Recognition of Archease by a Nanobody

An alanine flanked by two acidic residues marks this site on Archease from a Planctomycetota bacterium. It lies at the end of a helix, with phenylalanines and a proline-containing loop nearby. The binder is a nanobody of 117 residues, numbered sequentially along the chain.

Target sequence: MRSFEILEHTADVGLRAWGDSLAELLVACAEGMFSILVAGSDVAERAELDIELEAEDAEELVHLWLRELLFRFDAEGFLPARFELHEATPTRLHATCRGESFDPARHRGGTEVKAVTRHDFTVQHGPGGWTAEVLLDV

Starting binder: QVQLQESGGGLVQPGGSLRLSCAASGSTSGLSLMGWYRQAPGKQRELVAAILINGVEFYADSVKGRFTISRDNAKNTVYLQMNSLKPEDTAVYYCTAISVIDRERYWGQGTQVTVSS

Folding the sequences together gives this model.
């Protein structure tokens, strides 16, 4: 089970996410960020993006995950619709993202995210599951 | 590894037109997104328009219908046709490009566009 909520500020946007597992947390973070980048658009599963990451800990892993997805959106317009996490540990991620490139005829842009910041970036694992707090520079 | 050179800025009357060009040189084989940002005095840099290598175009709401972005992939050059210019379009316009090979965003030095009567 997973969820997220968007915390709006006057200058930046906060994202708080939760998941029963690290895999669910990673997906919730991605869904939260793309809810800001793209306004309420249906995304078809027409292409695949394969992502493999190594990190020193879960906090870095989540940060690298969001940075990679943001990079592929900025560079290629990639919009994920579905995530398959083949491996998700605090130090390793292997995922296939299914989606498509942004198409102005079918998709509507939201708010530009300039960066996934390190400010107030936290990832915690406790009895209730995994949580993350992320500040996006908009 | 990528250098961006803008041209085409200048002074123009309201309602006039300008065409900006930006040529990329260096290690250009990985370029995907190319585009334009602008920064007016006292404001944050903002997106104007961008175009992906596959031809998908993005525009800020404030310029839709007035500005047209295009690119020549063979020349690694992006263009911004600016029509119906308004005083609020006055800014320094920066070319930008993203290389998927370098995994970097590059910026030009900027070209001034001034719209005044």
């Amino acid at each position: 089970m997973r969820s997220f909520e968007i915390l709006e500020h006057t200058a930046d946007v906060g994202l708080r996410a939760w998941g029963d597992s690290l895999a669910e947390l990673l997906v919730a973070c991605a869904e939260g960020m793309f809810s800001i980048l793209v306004a309420g658009s249906d995304v078809a599963e027409r292409a695949e993006l394969d992502i493999e990451l190594e990190a020193e800990d879960a906090e870095e892993l989540v940060h690298l995950w969001l940075r990679e997805l943001l990079f592929r959106f900025d560079a290629e317009g990639f919009l994920p619709a579905r995530f398959e996490l083949h491996e998700a540990t605090p130090t390793r991620l292997h995922a296939t993202c299914r989606g498509e490139s942004f198409d102005p005829a079918r998709h509507r842009g939201g708010t530009e995210v300039k960066a996934v910041t390190r400010h107030d970036f936290t990832v915690q694992h406790g009895p209730g599951g995994w949580t993350a707090e992320v500040l996006l520079d908009v | 590894q990528v250098q961006l050179q803008e041209s085409g800025g200048g002074l123009v009357q309201p309602g006039g037109s300008l065409r900006l060009s930006c040529a990329a040189s260096g290690s250009t084989s990985g370029l995907s997104l190319m585009g334009w940002y602008r920064q007016a005095p006292g404001k944050q840099r903002e997106l104007v328009a961008a175009i992906l290598i596959n031809g998908v175009e993005f525009y800020a709401d404030s310029v839709k219908g007035r500005f047209t972005i295009s690119r020549d992939n063979a020349k690694n050059t992006v263009y911004l046709q600016m029509n119906s210019l308004k005083p609020e379009d006055t800014a320094v316009y920066y070319c930008t490009a993203i290389s998927v090979i370098d995994r970097e965003r590059y910026w030009g030095q900027g070209t001034q566009v001034t719209v005044s009567s």

Every structure and outcome here comes from prediction, and none from laboratory measurement.

At the start, the binder's S32 and L33 in CDR1 meet that alanine, target A75. In CDR2, L52 touches target E76, while V56 and F58 lie against target F102. In CDR3, I98 and V100 contact target F71, and R103 forms a salt bridge with target E68. Framework Y37 hydrogen-bonds to target E112. Each round mutates the template, the best design so far, and is compared with it.

1. Swapping in L52->Y and V56->N in CDR2 is predicted to make the nanobody a stronger binder. Where leucine touches only target E76, the broader tyrosine ring spans A75, E76 and G77. Asparagine keeps valine's contact with target P104 and trades nonpolar contact with F102 for a hydrogen bond to its backbone. Binder R105 also gains a salt bridge with target D74. Either mutation could supply the gain, and both enter the template.

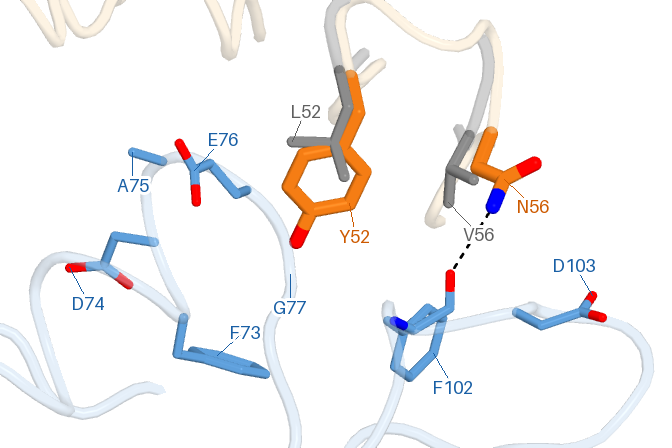
L52->Y and V56->N near target A75, E76, G77 and F102, with old side chains gray, new ones orange and target residues blue. In every panel, a dashed line is a polar contact in that particular model; the discussion ignores those that don't recur across predictions.

2. Upon L33->I in CDR1 and I98->F in CDR3, the complex is predicted to form far less readily. The variant has no reliable placement on the target. In the template, both positions touch target A75, and I98 also reaches F71 and D74. Earlier branching at 33 or a bulky ring at 98 may crowd this helix face. The template stands.

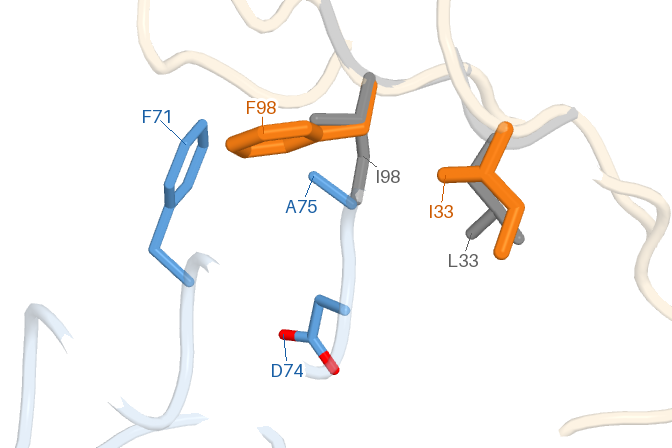
I98->F and L33->I beside target F71, D74 and A75, with the variant laid onto the template's pose.

3. Y52->S in CDR2 with I98->M in CDR3 is computed to be highly unfavorable. The binding geometry becomes uncertain. Serine is too short to cover target A75 through G77 as tyrosine does, and methionine puts a flexible chain where branched isoleucine meets target F71. Either could be responsible, and neither is kept.

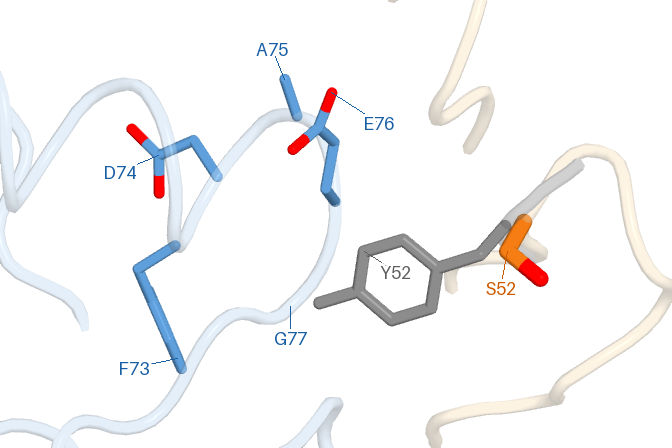
Y52->S near target A75, E76 and G77, superimposed on the template's pose.

4. Swapping in Y52->I and E57->Y in CDR2 is expected to leave a much weaker binder. No dependable pose emerges. Binder E57 only grazes target P104, so the loss of the flat ring against A75 through G77 seems the likelier cost, though added bulk at 57 may also matter. The template is unchanged.

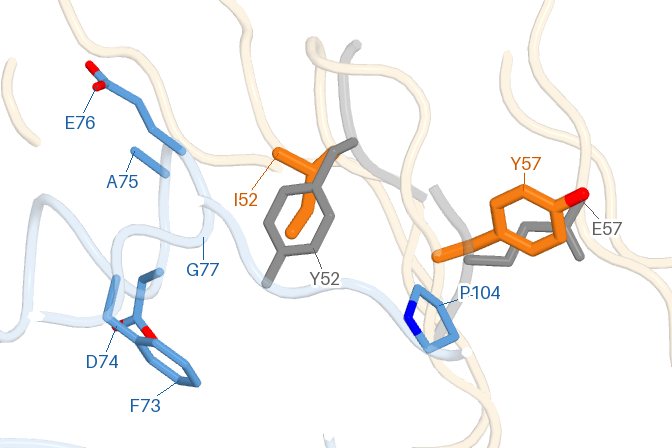
Y52->I and E57->Y with target F73 through G77 and P104.

5. Upon E57->L and F58->R in CDR2 and R103->I in CDR3, modelled association becomes far poorer. The binder's position is again unresolved. Isoleucine cannot make the salt bridge to target E68, and arginine brings charge to where a phenyl ring meets target F102 and G109. These plausible costs cannot be separated from that of leucine at 57, and all three mutations are dropped.

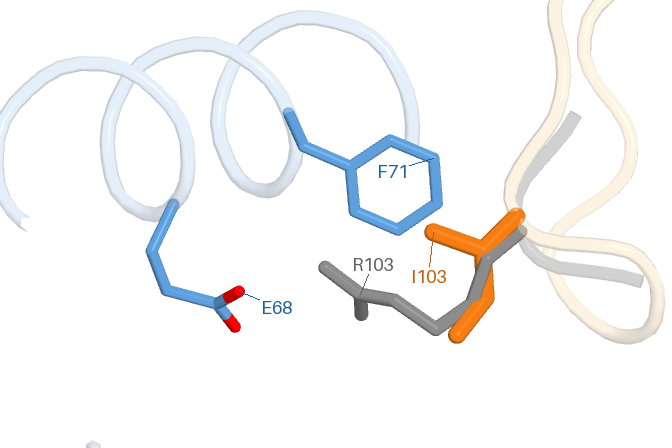
R103->I beside target E68 and F71.

6. E57->A in CDR2 is predicted to be favorable. Like the glutamate, alanine barely reaches the target, brushing F102 and P104. The gains appear elsewhere: binder L33 forms a backbone-to-backbone hydrogen bond with target A75, and binder Y52 reaches target F102. Removing a long, charged side chain from the rim may let the binder seat more closely. A57 joins the template.

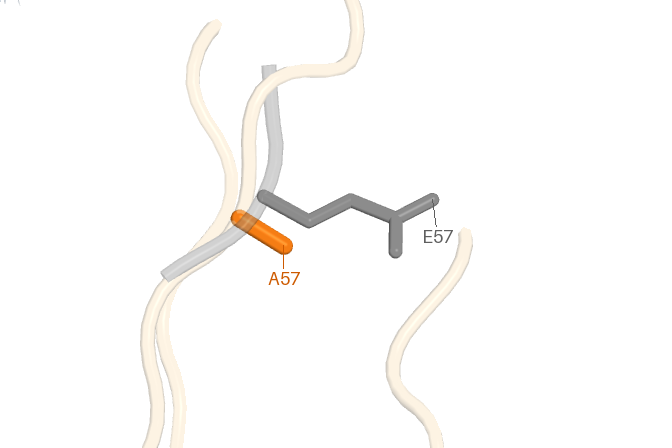
E57->A, with no target residue close enough to be drawn.

7. Swapping in A57->K at the same position gives a much weaker predicted binder. Lysine only skims target P104, while binder L33 loses its contacts with target D74 and A75, including the backbone hydrogen bond. Since glutamate and lysine both trail alanine, small size or neutrality seems to matter more than the sign of the charge. Alanine stays.

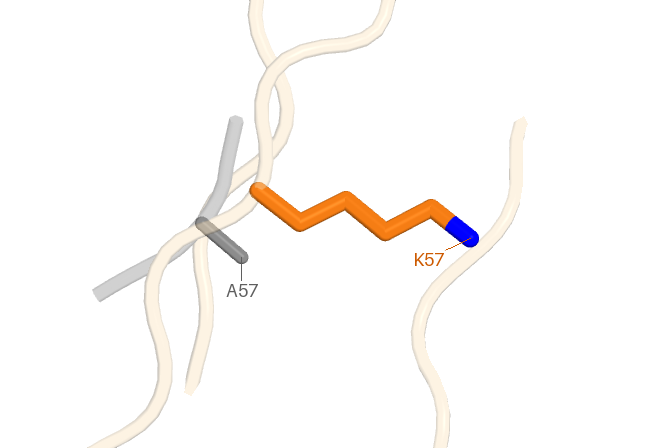
A57->K, with no target residue near enough to appear.

8. Upon L33->R in CDR1, Y52->L in CDR2 and D102->E in CDR3, the complex is expected to form less readily. Arginine adds a salt bridge to target D74 and a hydrogen bond to its backbone. Leucine, however, touches only target E76, giving up the contacts with A75, G77 and F102 and the hydrogen bond that the template's tyrosine makes to the F73 backbone. Binder residue 102 has no lasting contact in either form. The loss at 52 probably outweighs any gain at 33, and the template stands.

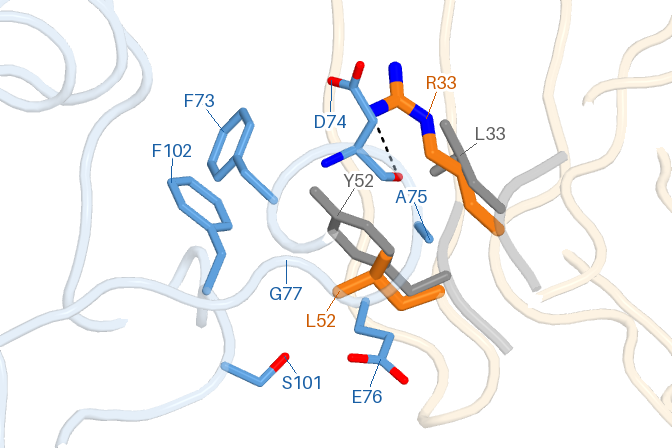
Y52->L and L33->R with target F73 through G77 and F102.

9. Y52->H in CDR2 with R103->N in CDR3 is strongly unfavorable in the prediction. No convincing complex results. Histidine is aromatic but probably too short to bond to the target's F73 backbone. Asparagine removes a like-charge approach to target R72, but also the salt bridge with E68. Both mutations are discarded.

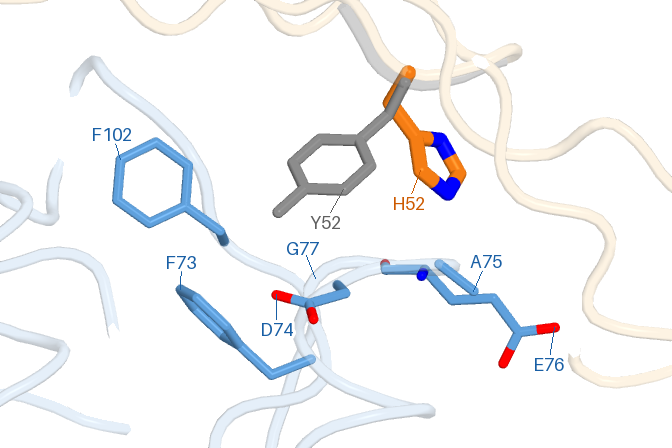
Y52->H near target F73 through G77 and F102, overlaid on the template's pose.

10. Swapping in Y52->D and F58->Y in CDR2 is predicted to weaken binding greatly. The variant finds no settled orientation. Aspartate removes the ring and would bring negative charge close to target E76, while tyrosine adds a hydroxyl to the side chain against target F102. The first looks more disruptive, but neither is isolated, and the template is retained.

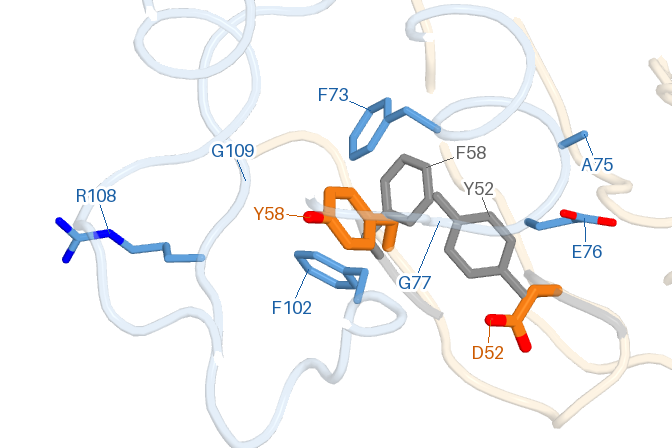
Y52->D and F58->Y near target E76, F102 and G109, with the variant placed in the template's pose.

11. Upon N56->I and A57->E in CDR2, the modelled complex forms less readily. Isoleucine still touches target P104 but has no amide to bond to the F102 backbone. Binder Y52 loses its hold on target F73 and F102, and a new hydrogen bond from framework Q44 to target K114 does not compensate. Restoring glutamate undoes round 6, so the cost of isoleucine itself is uncertain. Neither is kept.

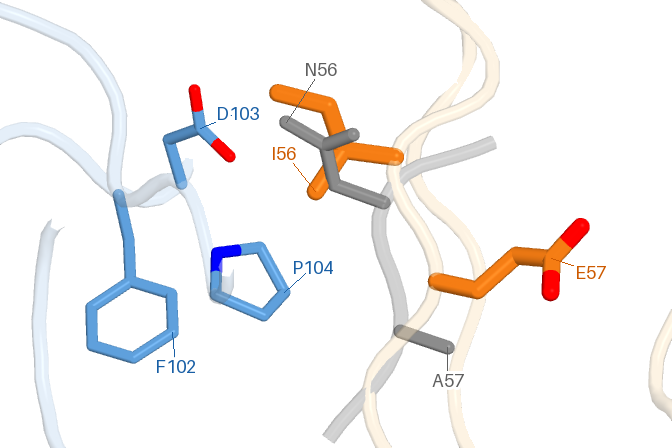
N56->I and A57->E beside target F102, D103 and P104.

12. The combination of L33->N in CDR1, F58->L in CDR2 and V100->T in CDR3 is computed to be favorable. Asparagine preserves leucine's contacts and adds a hydrogen bond to the target's D74 backbone. Leucine at 58 still meets target F102, whereas threonine only brushes F71 and E76, which valine contacts more fully. Framework L47 gains contact with target E112, and binder R105 loses its salt bridge. The new hydrogen bond is a plausible but unproven source of the gain, and all three mutations enter the template.

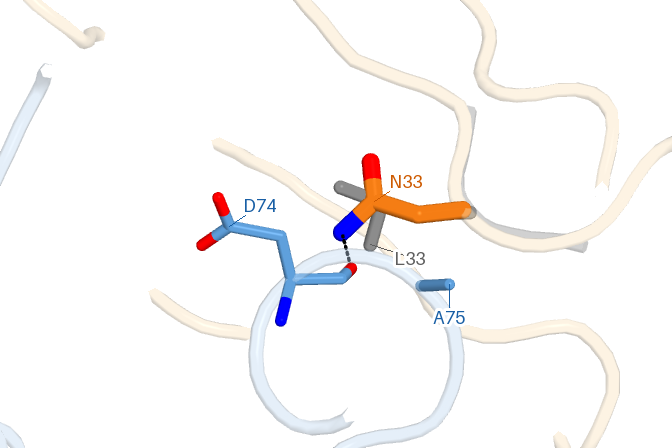
L33->N beside target D74 and A75.

13. Swapping in S32->A in CDR1 and L58->F in CDR2 lowers the predicted affinity. Alanine still touches target A75 but lacks the hydroxyl that bonds to its backbone, and binder N33 loses its own backbone bond to A75. Phenylalanine adds contact with target G109, apparently too little to offset these losses. The template keeps S32 and L58.

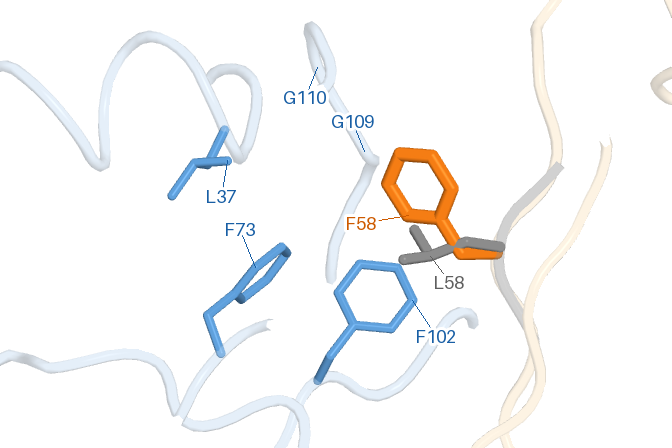
L58->F near target F73, F102 and G109.

14. Upon Y52->K in CDR2, the complex is predicted to form far less readily. This mutation alone leaves the binder without a trustworthy pose. Lysine might seem suited to target D74 and E76, but a flexible, charged chain evidently cannot replace a ring that covers A75 through G77 and bonds to the F73 backbone. Tyrosine stays.

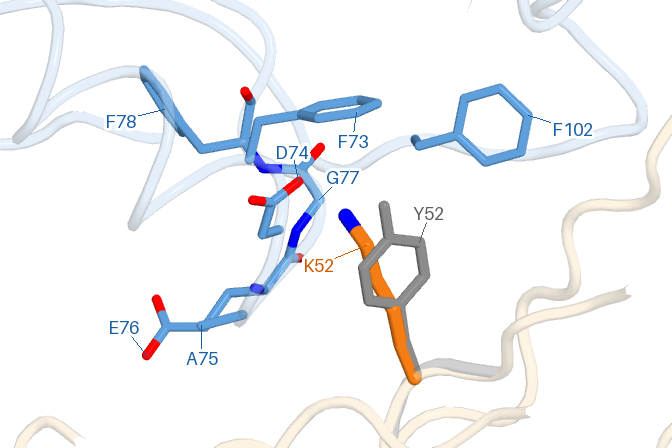
Y52->K near target F73 through F78 and F102, laid onto the template's pose.

15. Y52->I in CDR2 with I98->K and S99->G in CDR3 is expected to be very unfavorable. Its placement is unreliable. Besides the loss of the tyrosine, lysine puts charge against target F71 and A75, and glycine may loosen the loop where serine only grazes F71. Their separate effects are unknown, and none is carried forward.

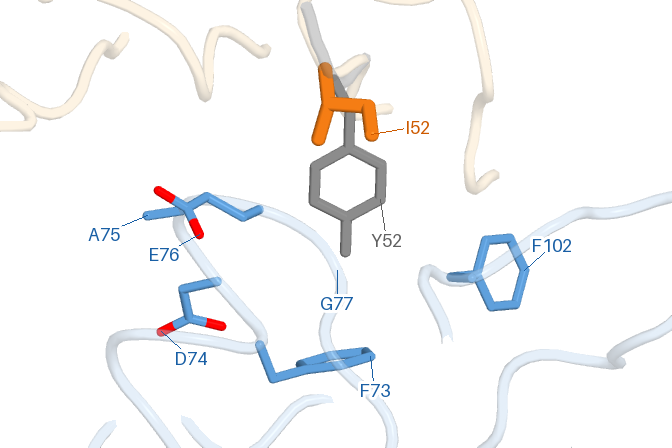
Y52->I near target F73 through G77 and F102, superimposed on the template's pose.

16. Swapping in N33->Q in CDR1 makes a stronger predicted binder. Glutamine keeps the same contacts and backbone hydrogen bonds with target D74 and A75, so those alone do not explain the gain. Binder R105 recovers its salt bridge with D74, perhaps because the longer amide allows a small shift in seating. Q33 is kept.

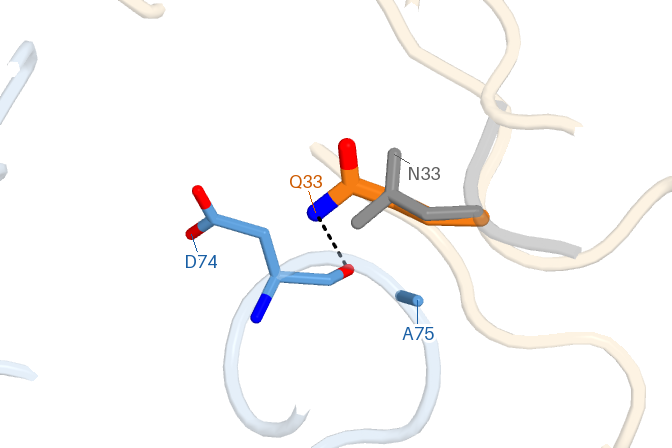
N33->Q beside target D74 and A75.

The best design overall carries L33->Q, L52->Y, V56->N, E57->A, F58->L and V100->T. Its modelled interface is confident, and its predicted binding is far better than that of the starting binder.

Final binder: QVQLQESGGGLVQPGGSLRLSCAASGSTSGLSQMGWYRQAPGKQRELVAAIYINGNALYADSVKGRFTISRDNAKNTVYLQMNSLKPEDTAVYYCTAISTIDRERYWGQGTQVTVSS

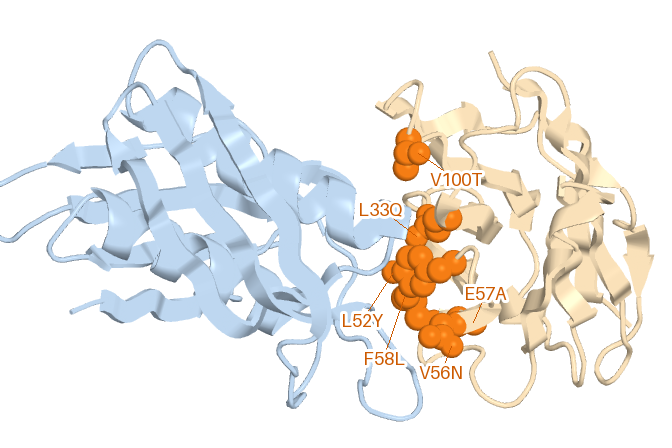
The final complex, with the target pale blue, the binder pale orange and side chains that differ from the start as orange spheres.

The predictions favor a binder that covers the target's helix end, F73 through G77, and hydrogen-bonds to its exposed backbone. Tyrosine at binder position 52 is the clearest preference, offering both a broad ring and a hydroxyl. Glutamine suits 33, with serine beside it at 32. Toward target F102 and P104, the favored arrangement is asparagine at 56, a small neutral residue at 57 and a nonpolar one at 58.

The predictions also support retaining I98 against target F71 and the binder's R103 and R105 opposite target E68 and D74, though none is tested alone. The binder's framework adds support, with Y37 and L47 at target E112 and the R45 backbone at target K114. The changes to avoid are replacing Y52, placing a long charged side chain at 57 and, more tentatively, giving up backbone hydrogen bonds for extra nonpolar contact.